# Fitting a nanobody to a putative transcriptional regulator

An arginine stands out from a helix of the target, a putative transcriptional regulator from Enterobacteriaceae, with a second arginine about one turn away. Each offers a binder a positively charged tip and a hydrocarbon stem.

Target sequence: MSDHENLLLKLRQEASGYSPTQQKLGEFVLSDPARVLYLTITELARESHTSEASVTRLCRTLGCKGYNEFKMALALDIQQGQPARQAGG

Starting nanobody: EVQLVESGGGLVQPGGSLRLSCAASGFTISRADMAWFRQAPGKEREFVAESYVSGSIDYGASVVGRFTMSRDDSKNTVYLQMNSLRAEDTAVYYCAAFILISPDYLDEYWGQGTLVTVSS

In silico complex, binder last:
């Protein structure tokens, strides 16, 4: 899937239109996307100083039904950002 | 049955003030993140203000310093005090409530909106 489904790109491009809390959440995700894969919604909300509802709303804005689908899509985006090493195998 | 009913919109001159109310029924606002959004003709919906369950409040950059959001849990109502109104504040203002049920399921409720027109 091309740039149209890249969650990290959407986060960067749309951040200026978000609330301060949504910007804070987006910045947290962008700072260490791989770590987010291992966080529950409660942990992400706490560590980003946002709310669980705000996390789910951001996920829905990015085209995901909720946090679990968001993490699946994020994992794919992270791997697609590093395809050269796996494509060689 | 969940309902959000906005009121307080109307026609006002630049520099004037309006107070919007959003009365909630069917749930207790103390359990919800409550927000105001607005949509001007031909534009996308824009974040205005949000009061979180924690008690913190965020404002959009275009309204910070001019708008004040508050909630009154005893009346199950949130308010938006809008001061120093400008023509660009003209929009339909929507009240929203967000209640997390599970990591994959958020209850999301919206009012029908109230029109604010700022015109000389």
């Amino acid at each position: 899937m091309s740039d149209h489904e890249n969650l990290l790109l959407k986060l960067r491009q749309e951040a200026s239109g978000y609330s301060p809390t949504q910007q804070k959440l987006g910045e947290f995700v962008l700072s260490d996307p791989a770590r987010v894969l291992y966080l529950t919604i409660t942990e992400l909300a706490r560590e980003s100083h946002t709310s669980e509802a705000s996390v789910t709303r951001l996920c829905r804005t990015l085209g995901c039904k909720g946090y679990n689908e968001f993490k699946m899509a994020l994992a794919l985006d992270i791997q697609q950002g590093q395809p050269a090493r796996q494509a060689g195998g | 049955e969940v309902q959000l009913v906005e009121s307080g919109g109307g026609l006002v001159q630049p520099g004037g003030s309006l107070r919007l109310s959003c009365a909630a029924s069917g749930f207790t606002i103390s359990r919800a993140d409550m927000a105001w959004f607005r949509q001007a003709p031909g534009k996308e919906r824009e974040f205005v203000a949000e009061s979180y369950v924690s008690g913190s409040i965020d404002y959009g950059a275009s309204v910070v310093g001019r708008f004040t959001m508050s909630r009154d849990d005893s009346k199950n109502t949130v308010y938006l005090q809008m001061n120093s109104l400008r023509a660009e504040d003209t929009a339909v203002y929507y009240c929203a409530a967000f209640i997390l049920i599970s990591p994959d399921y958020l209850d999301e409720y919206w009012g029908q909106g109230t029109l604010v027109t700022v015109s000389s």

Every structure and effect here comes from a computer model and its assessment of the interface, not from measurement. Residues are numbered sequentially along each chain, not by an antibody scheme. Each design mutates the best one so far, called the incumbent.

## D58E

What happens when the binder's Asp58, in CDR2, grows by one carbon?

Prediction: Binding is expected to stay about the same. Neither version can be placed reliably on the target, so there are no contacts to compare. The starting nanobody remains the incumbent.

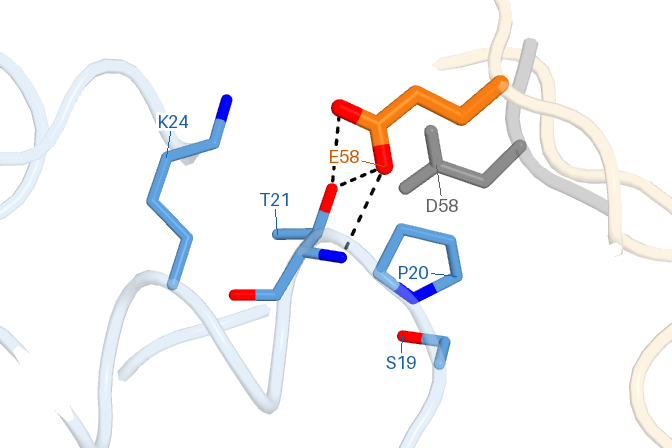
D58E near target Ser19, Pro20, Thr21 and Lys24, with the old side chain gray, the new one orange and target residues blue. Only one of the repeated predictions is pictured each time, with dashes for its possible hydrogen bonds; the text goes by what most predictions agree on, which may be fewer bonds.

## Y105D

How does an acid fare in place of the binder's Tyr105, in CDR3?

Prediction: This design is predicted to bind more tightly. The nanobody now adopts a defined position, with Asp105 just grazing target Arg60. A negative charge may suit the arginine-bearing helix, though so faint a contact is a thin explanation. Y105D is carried forward.

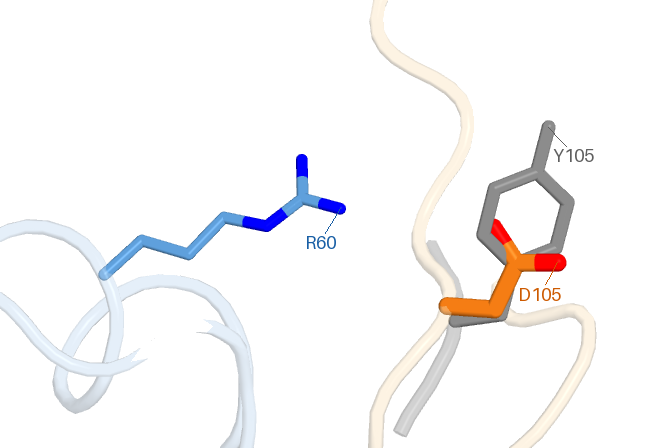
Y105D beside target Arg60.

## D33F/L100H/L106W

What if rings replace the binder's Asp33 in CDR1 and Leu100 and Leu106 in CDR3?

Prediction: The combination is expected to hurt badly. In the incumbent, Asp33 hydrogen-bonds to target Ser51, Leu100 rests against target Ile41, Glu52, Ala53 and Thr56, and Leu106 covers target Ala53, Thr56 and Arg57. The mutant has no convincing placement. The rings may crowd the interface, but the blame cannot be divided among them.

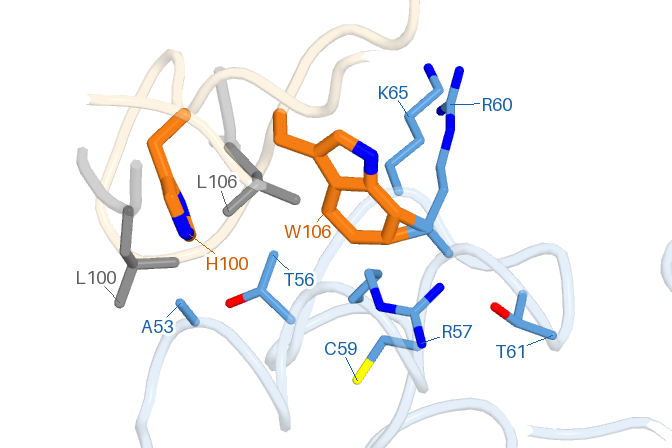
L106W and L100H with target residues including Ala53, Thr56, Arg57 and Arg60.

## S54D

Does it matter if the binder's Ser54, in CDR2, becomes aspartate?

Prediction: The mutation is expected to help, and it joins Y105D in the incumbent. Neither serine nor aspartate touches the target consistently, so direct contacts do not explain the gain.

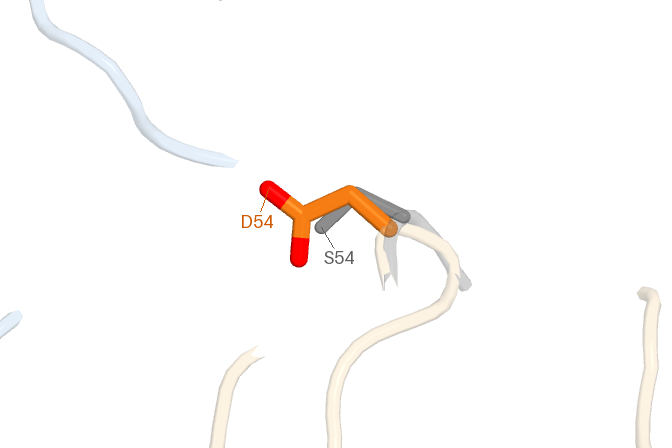
S54D on the binder, with no target residue near enough to draw.

## D58E/L106A/D107E

What follows from lengthening the binder's Asp58 and Asp107 while trimming Leu106 to alanine?

Prediction: The design is predicted to bind far more weakly, and it loses its defined position. In the incumbent, Asp58 sits against target Pro20 and hydrogen-bonds to the backbone and side chain of target Thr21. Leu106 lies on target Ala53 and Arg57, while Asp107 has no regular partner. Misplacing the acid at 58 or removing leucine's nonpolar surface could each be costly. The earlier neutral D58E result says little, since neither nanobody then had a clear placement.

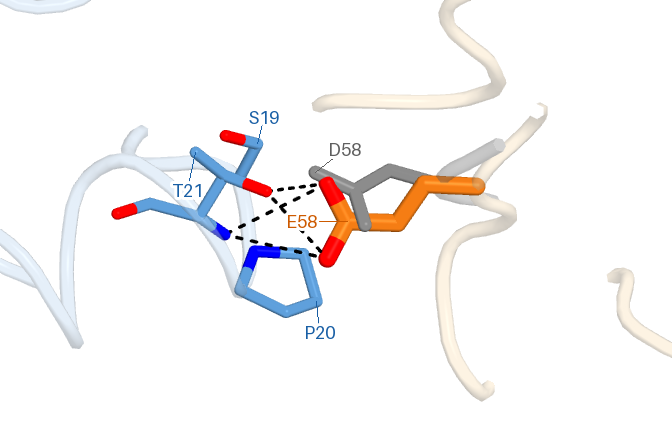
D58E beside target Ser19, Pro20 and Thr21.

## D58S/F98Y/L100T

How do hydroxyl-bearing residues perform at binder positions 58, 98 and 100?

Prediction: Together they are expected to hurt. Ser58 still meets target Pro20 but loses the hydrogen bonds to target Thr21. Tyr98 stays on target Arg57, while Thr100 only brushes target Ala53, giving up leucine's broad contact.

The whole nanobody also shifts, losing the bond from its Asp33 to target Ser51. Its framework Phe47 gains contacts with target Gly17 and Tyr18, but its Glu44 approaches the like-charged target Glu14. No single mutation can be held responsible, and the incumbent stands.

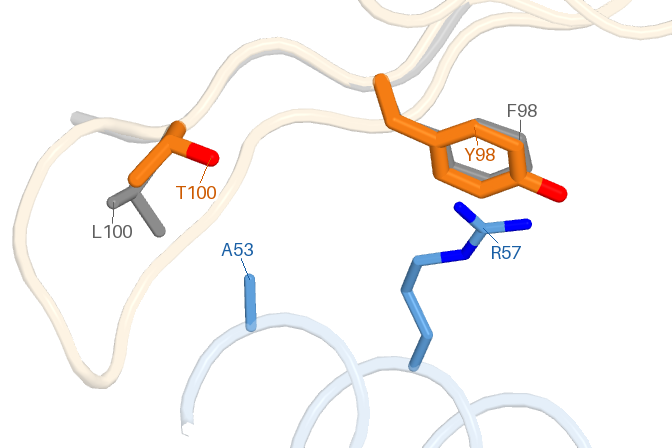
L100T and F98Y near target Ala53 and Arg57, with the old binder overlaid on the new pose.

## V53F

What does a phenyl ring do in place of the binder's Val53, in CDR2?

Prediction: Weaker binding is predicted. Neither side chain engages the target steadily, so the contacts leave the loss unexplained.

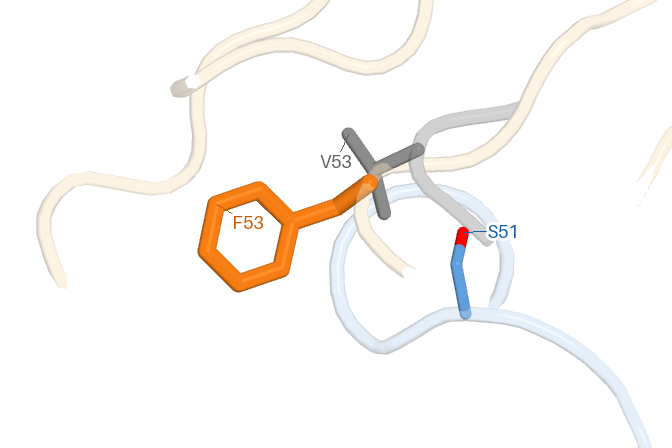
V53F near target Ser51.

## Y52K

Suppose the binder's Tyr52, also in CDR2, becomes lysine: what then?

Prediction: This mutant is predicted to bind much more weakly. Tyrosine both leans on target Thr21 and hydrogen-bonds to it. Lysine keeps a hydrogen bond there but rests against target Ser51 instead. The bond alone seems insufficient: the ring may supply a needed shape, or a positive charge may be unwelcome near the target's arginines.

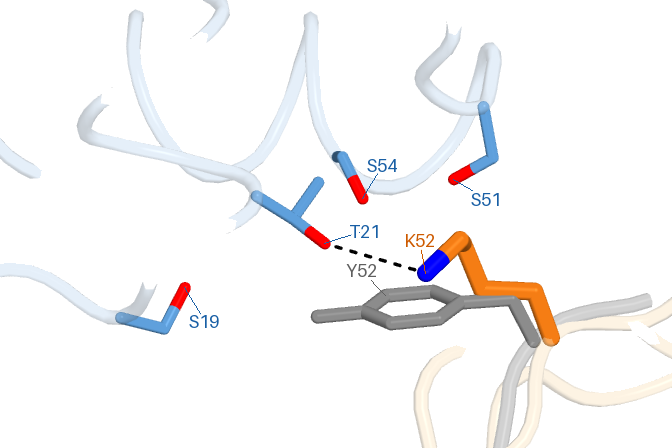
Y52K among target Ser19, Thr21, Ser51 and Ser54.

## V53T/S102D/L106M

What comes of giving the binder threonine at 53, aspartate at 102 and methionine at 106?

Prediction: The trio is expected to hurt. Binder position 53 still lacks a steady partner, and Asp102 skims target Thr56 as serine did. Met106 preserves leucine's contacts and also reaches target Thr56. These small differences point to no clear cause.

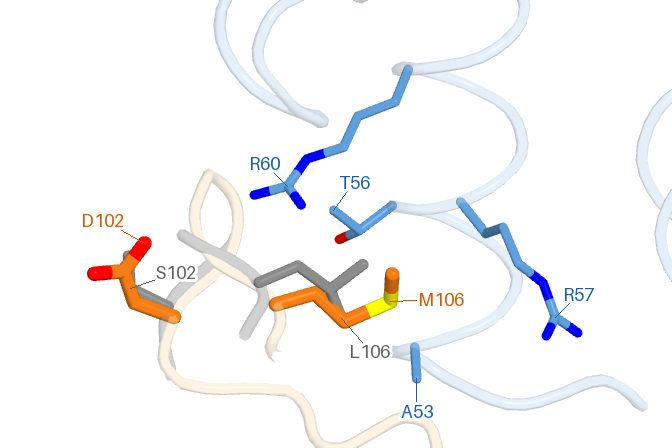
L106M and S102D with target Ala53, Thr56, Arg57 and Arg60.

## P103A

How does alanine compare with the binder's Pro103, in CDR3?

Prediction: The alanine version is predicted to bind more weakly. Both residues touch target Ile41 and use their backbone to hydrogen-bond with target Thr56 and the backbone of target Tyr67. With contacts unchanged, one inference is that proline's rigid ring holds the loop in a shape ready to make these bonds.

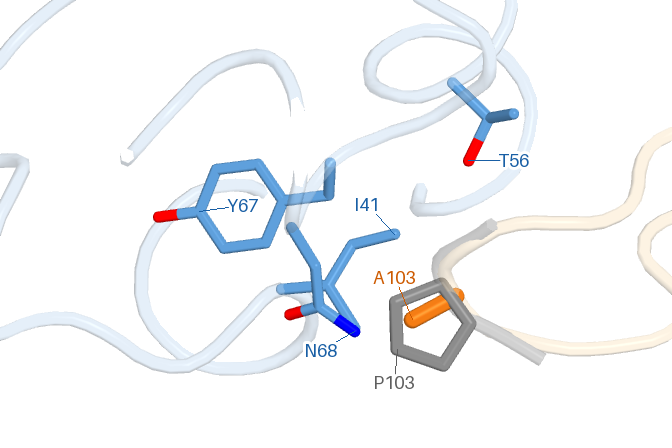
P103A with target Ile41, Thr56, Tyr67 and Asn68.

## D107Y

What if the binder's Asp107, in CDR3, trades its charge for a tyrosine ring?

Prediction: The swap is expected to hurt. This position makes no lasting target contact before or after, so any cause is probably indirect.

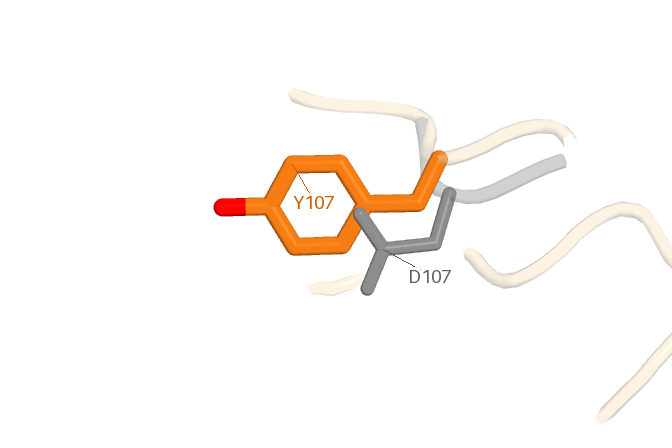
D107Y on the binder, with no target residue within drawing range.

## L106I

Does moving a side-chain branch, from leucine to isoleucine at binder position 106, make a difference?

Prediction: With isoleucine, the nanobody is predicted to bind more weakly. Ile106 retains the contacts with target Ala53 and Arg57 and its backbone hydrogen bond to target Arg60. It even adds packing against target Thr56 and Arg60, and binder Asp105 gains a salt bridge to that arginine. The contacts therefore do not account for the loss, though branching next to the backbone might strain the loop.

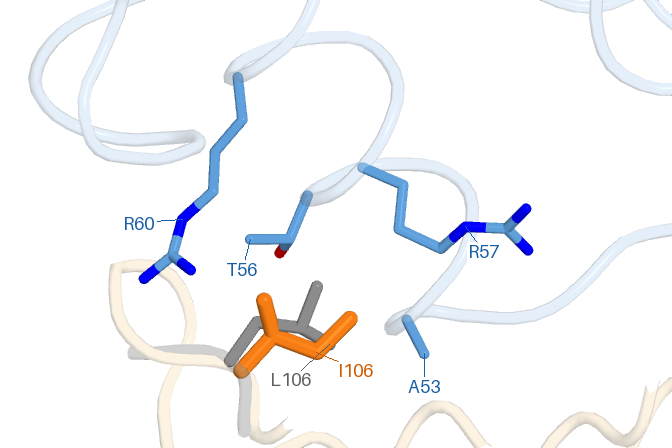
L106I against target Ala53, Thr56, Arg57 and Arg60.

## D33W

What happens when tryptophan replaces the binder's Asp33?

Prediction: Far weaker binding is expected. Aspartate supplies a hydrogen bond to target Ser51, whereas the mutant finds no dependable position. Phenylalanine here was part of a similarly unplaced design, suggesting that this spot suits a small polar group better than a ring.

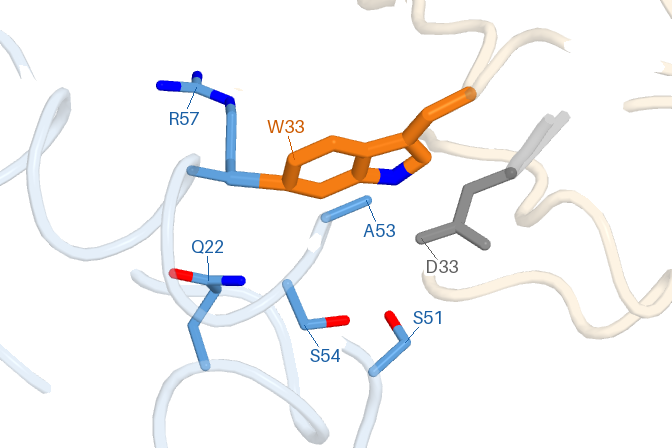
D33W near target Gln22, Ser51, Ala53, Ser54 and Arg57.

## Y52F/V53R/D107L

How does the binder respond when Tyr52 loses its hydroxyl, Val53 becomes arginine and Asp107 becomes leucine?

Prediction: It is predicted to bind more tightly, and all three mutations enter the incumbent. Phe52 gives up the hydrogen bond to target Thr21 but lies against both that residue and target Ser51. Alongside Y52K, this suggests that the ring matters more than the bond. Arg53 and Leu107, like their predecessors, have no consistent target contact, yet either could contribute indirectly, so the credit belongs to the set.

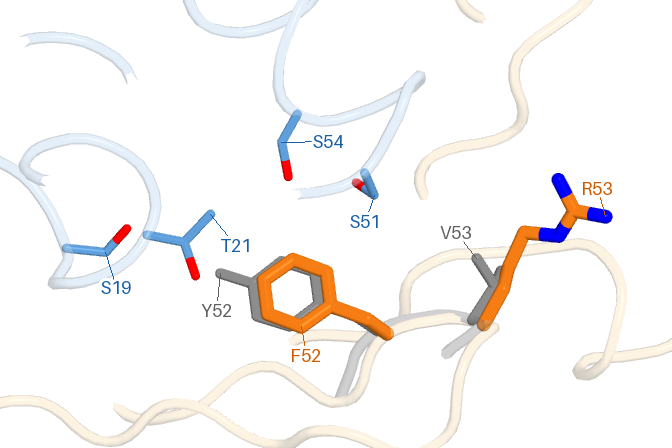
Y52F and V53R near target Ser19, Thr21, Ser51 and Ser54.

## L106R

What does arginine do in place of the binder's Leu106?

Prediction: It is expected to hurt severely. Leucine spans target Ala53, Thr56 and Arg57 while its backbone bonds to target Arg60. With arginine, no reliable complex emerges. A long, positive side chain plausibly fits poorly here and repels the target's arginines.

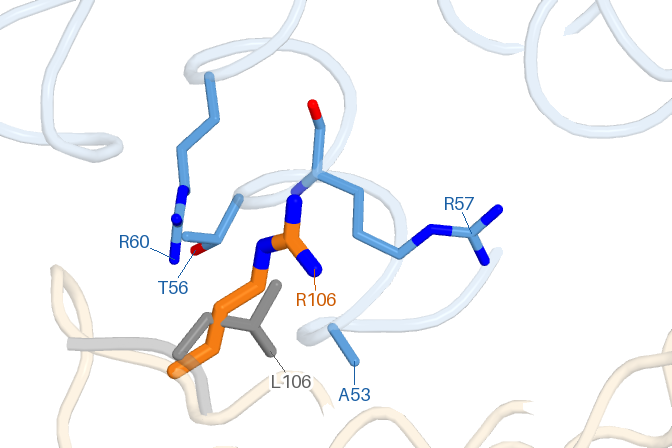
L106R overlaid on the earlier design's pose, with target Ala53, Thr56, Arg57 and Arg60.

## F98I

How does isoleucine, nonpolar but not aromatic, compare with the binder's Phe98 in CDR3?

Prediction: The design is predicted to bind much more weakly. Both residues touch target Arg57, so contact alone does not explain it. A flat ring may stack against arginine and attract its charge in a way isoleucine cannot.

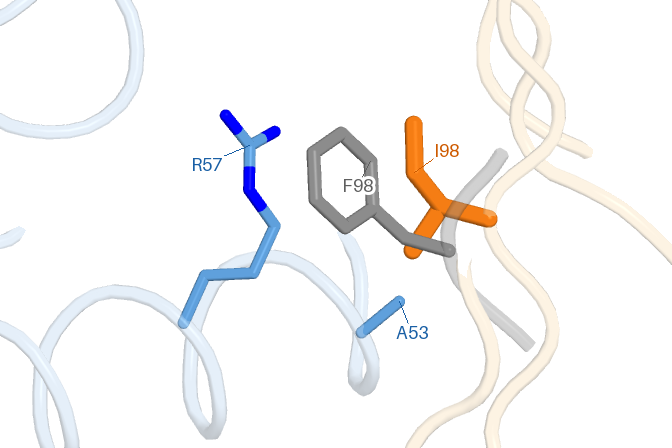
F98I beside target Ala53 and Arg57.

## The resulting nanobody and what the target wants

The best design is Y52F/V53R/S54D/Y105D/D107L. It is predicted to bind far more tightly than the start, with moderate confidence in the modelled interface.

Its sequence: EVQLVESGGGLVQPGGSLRLSCAASGFTISRADMAWFRQAPGKEREFVAESFRDGSIDYGASVVGRFTMSRDDSKNTVYLQMNSLRAEDTAVYYCAAFILISPDDLLEYWGQGTLVTVSS

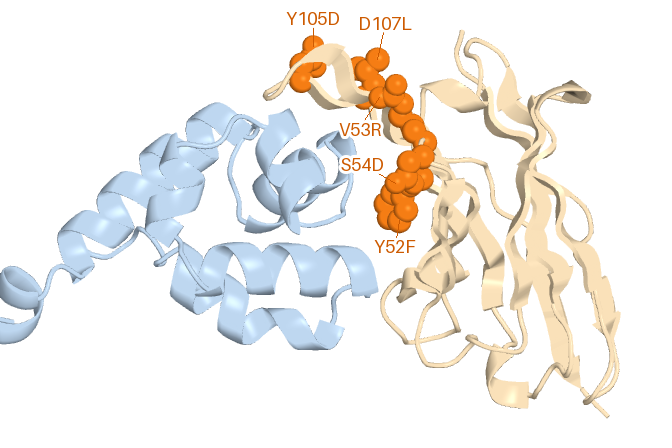
The whole final complex, with the target pale blue, the binder pale orange and side chains that differ from the start as orange spheres.

The predictions favor a CDR3 that covers the target's arginine-bearing helix, with aromatic Phe98 on target Arg57 and leucines at 100 and 106 over target Ala53 and Thr56. They also favor proline at binder position 103, against target Ile41. Next to it, binder Asp104 hydrogen-bonds to the backbone of target Tyr67 and Asn68, though no mutation tests it.

Elsewhere, they favor short acids at binder positions 33 and 58, bonding to target Ser51 and Thr21 respectively, and a ring at 52 touching both. The case for Asp58 rests on contacts and combined mutations. Binder Glu50 forms a salt bridge with target Arg57, and binder Phe47 covers target Ser19 and Pro20, both untested. Aspartates at binder positions 54 and 105 are expected to help despite little or no direct contact.

In the binder, the predictions argue against bulk at 33, positive charge at 52 or 106, and loss of the ring at 98 or 103. Even a conservative replacement for Leu106 that adds contacts can be expected to hurt.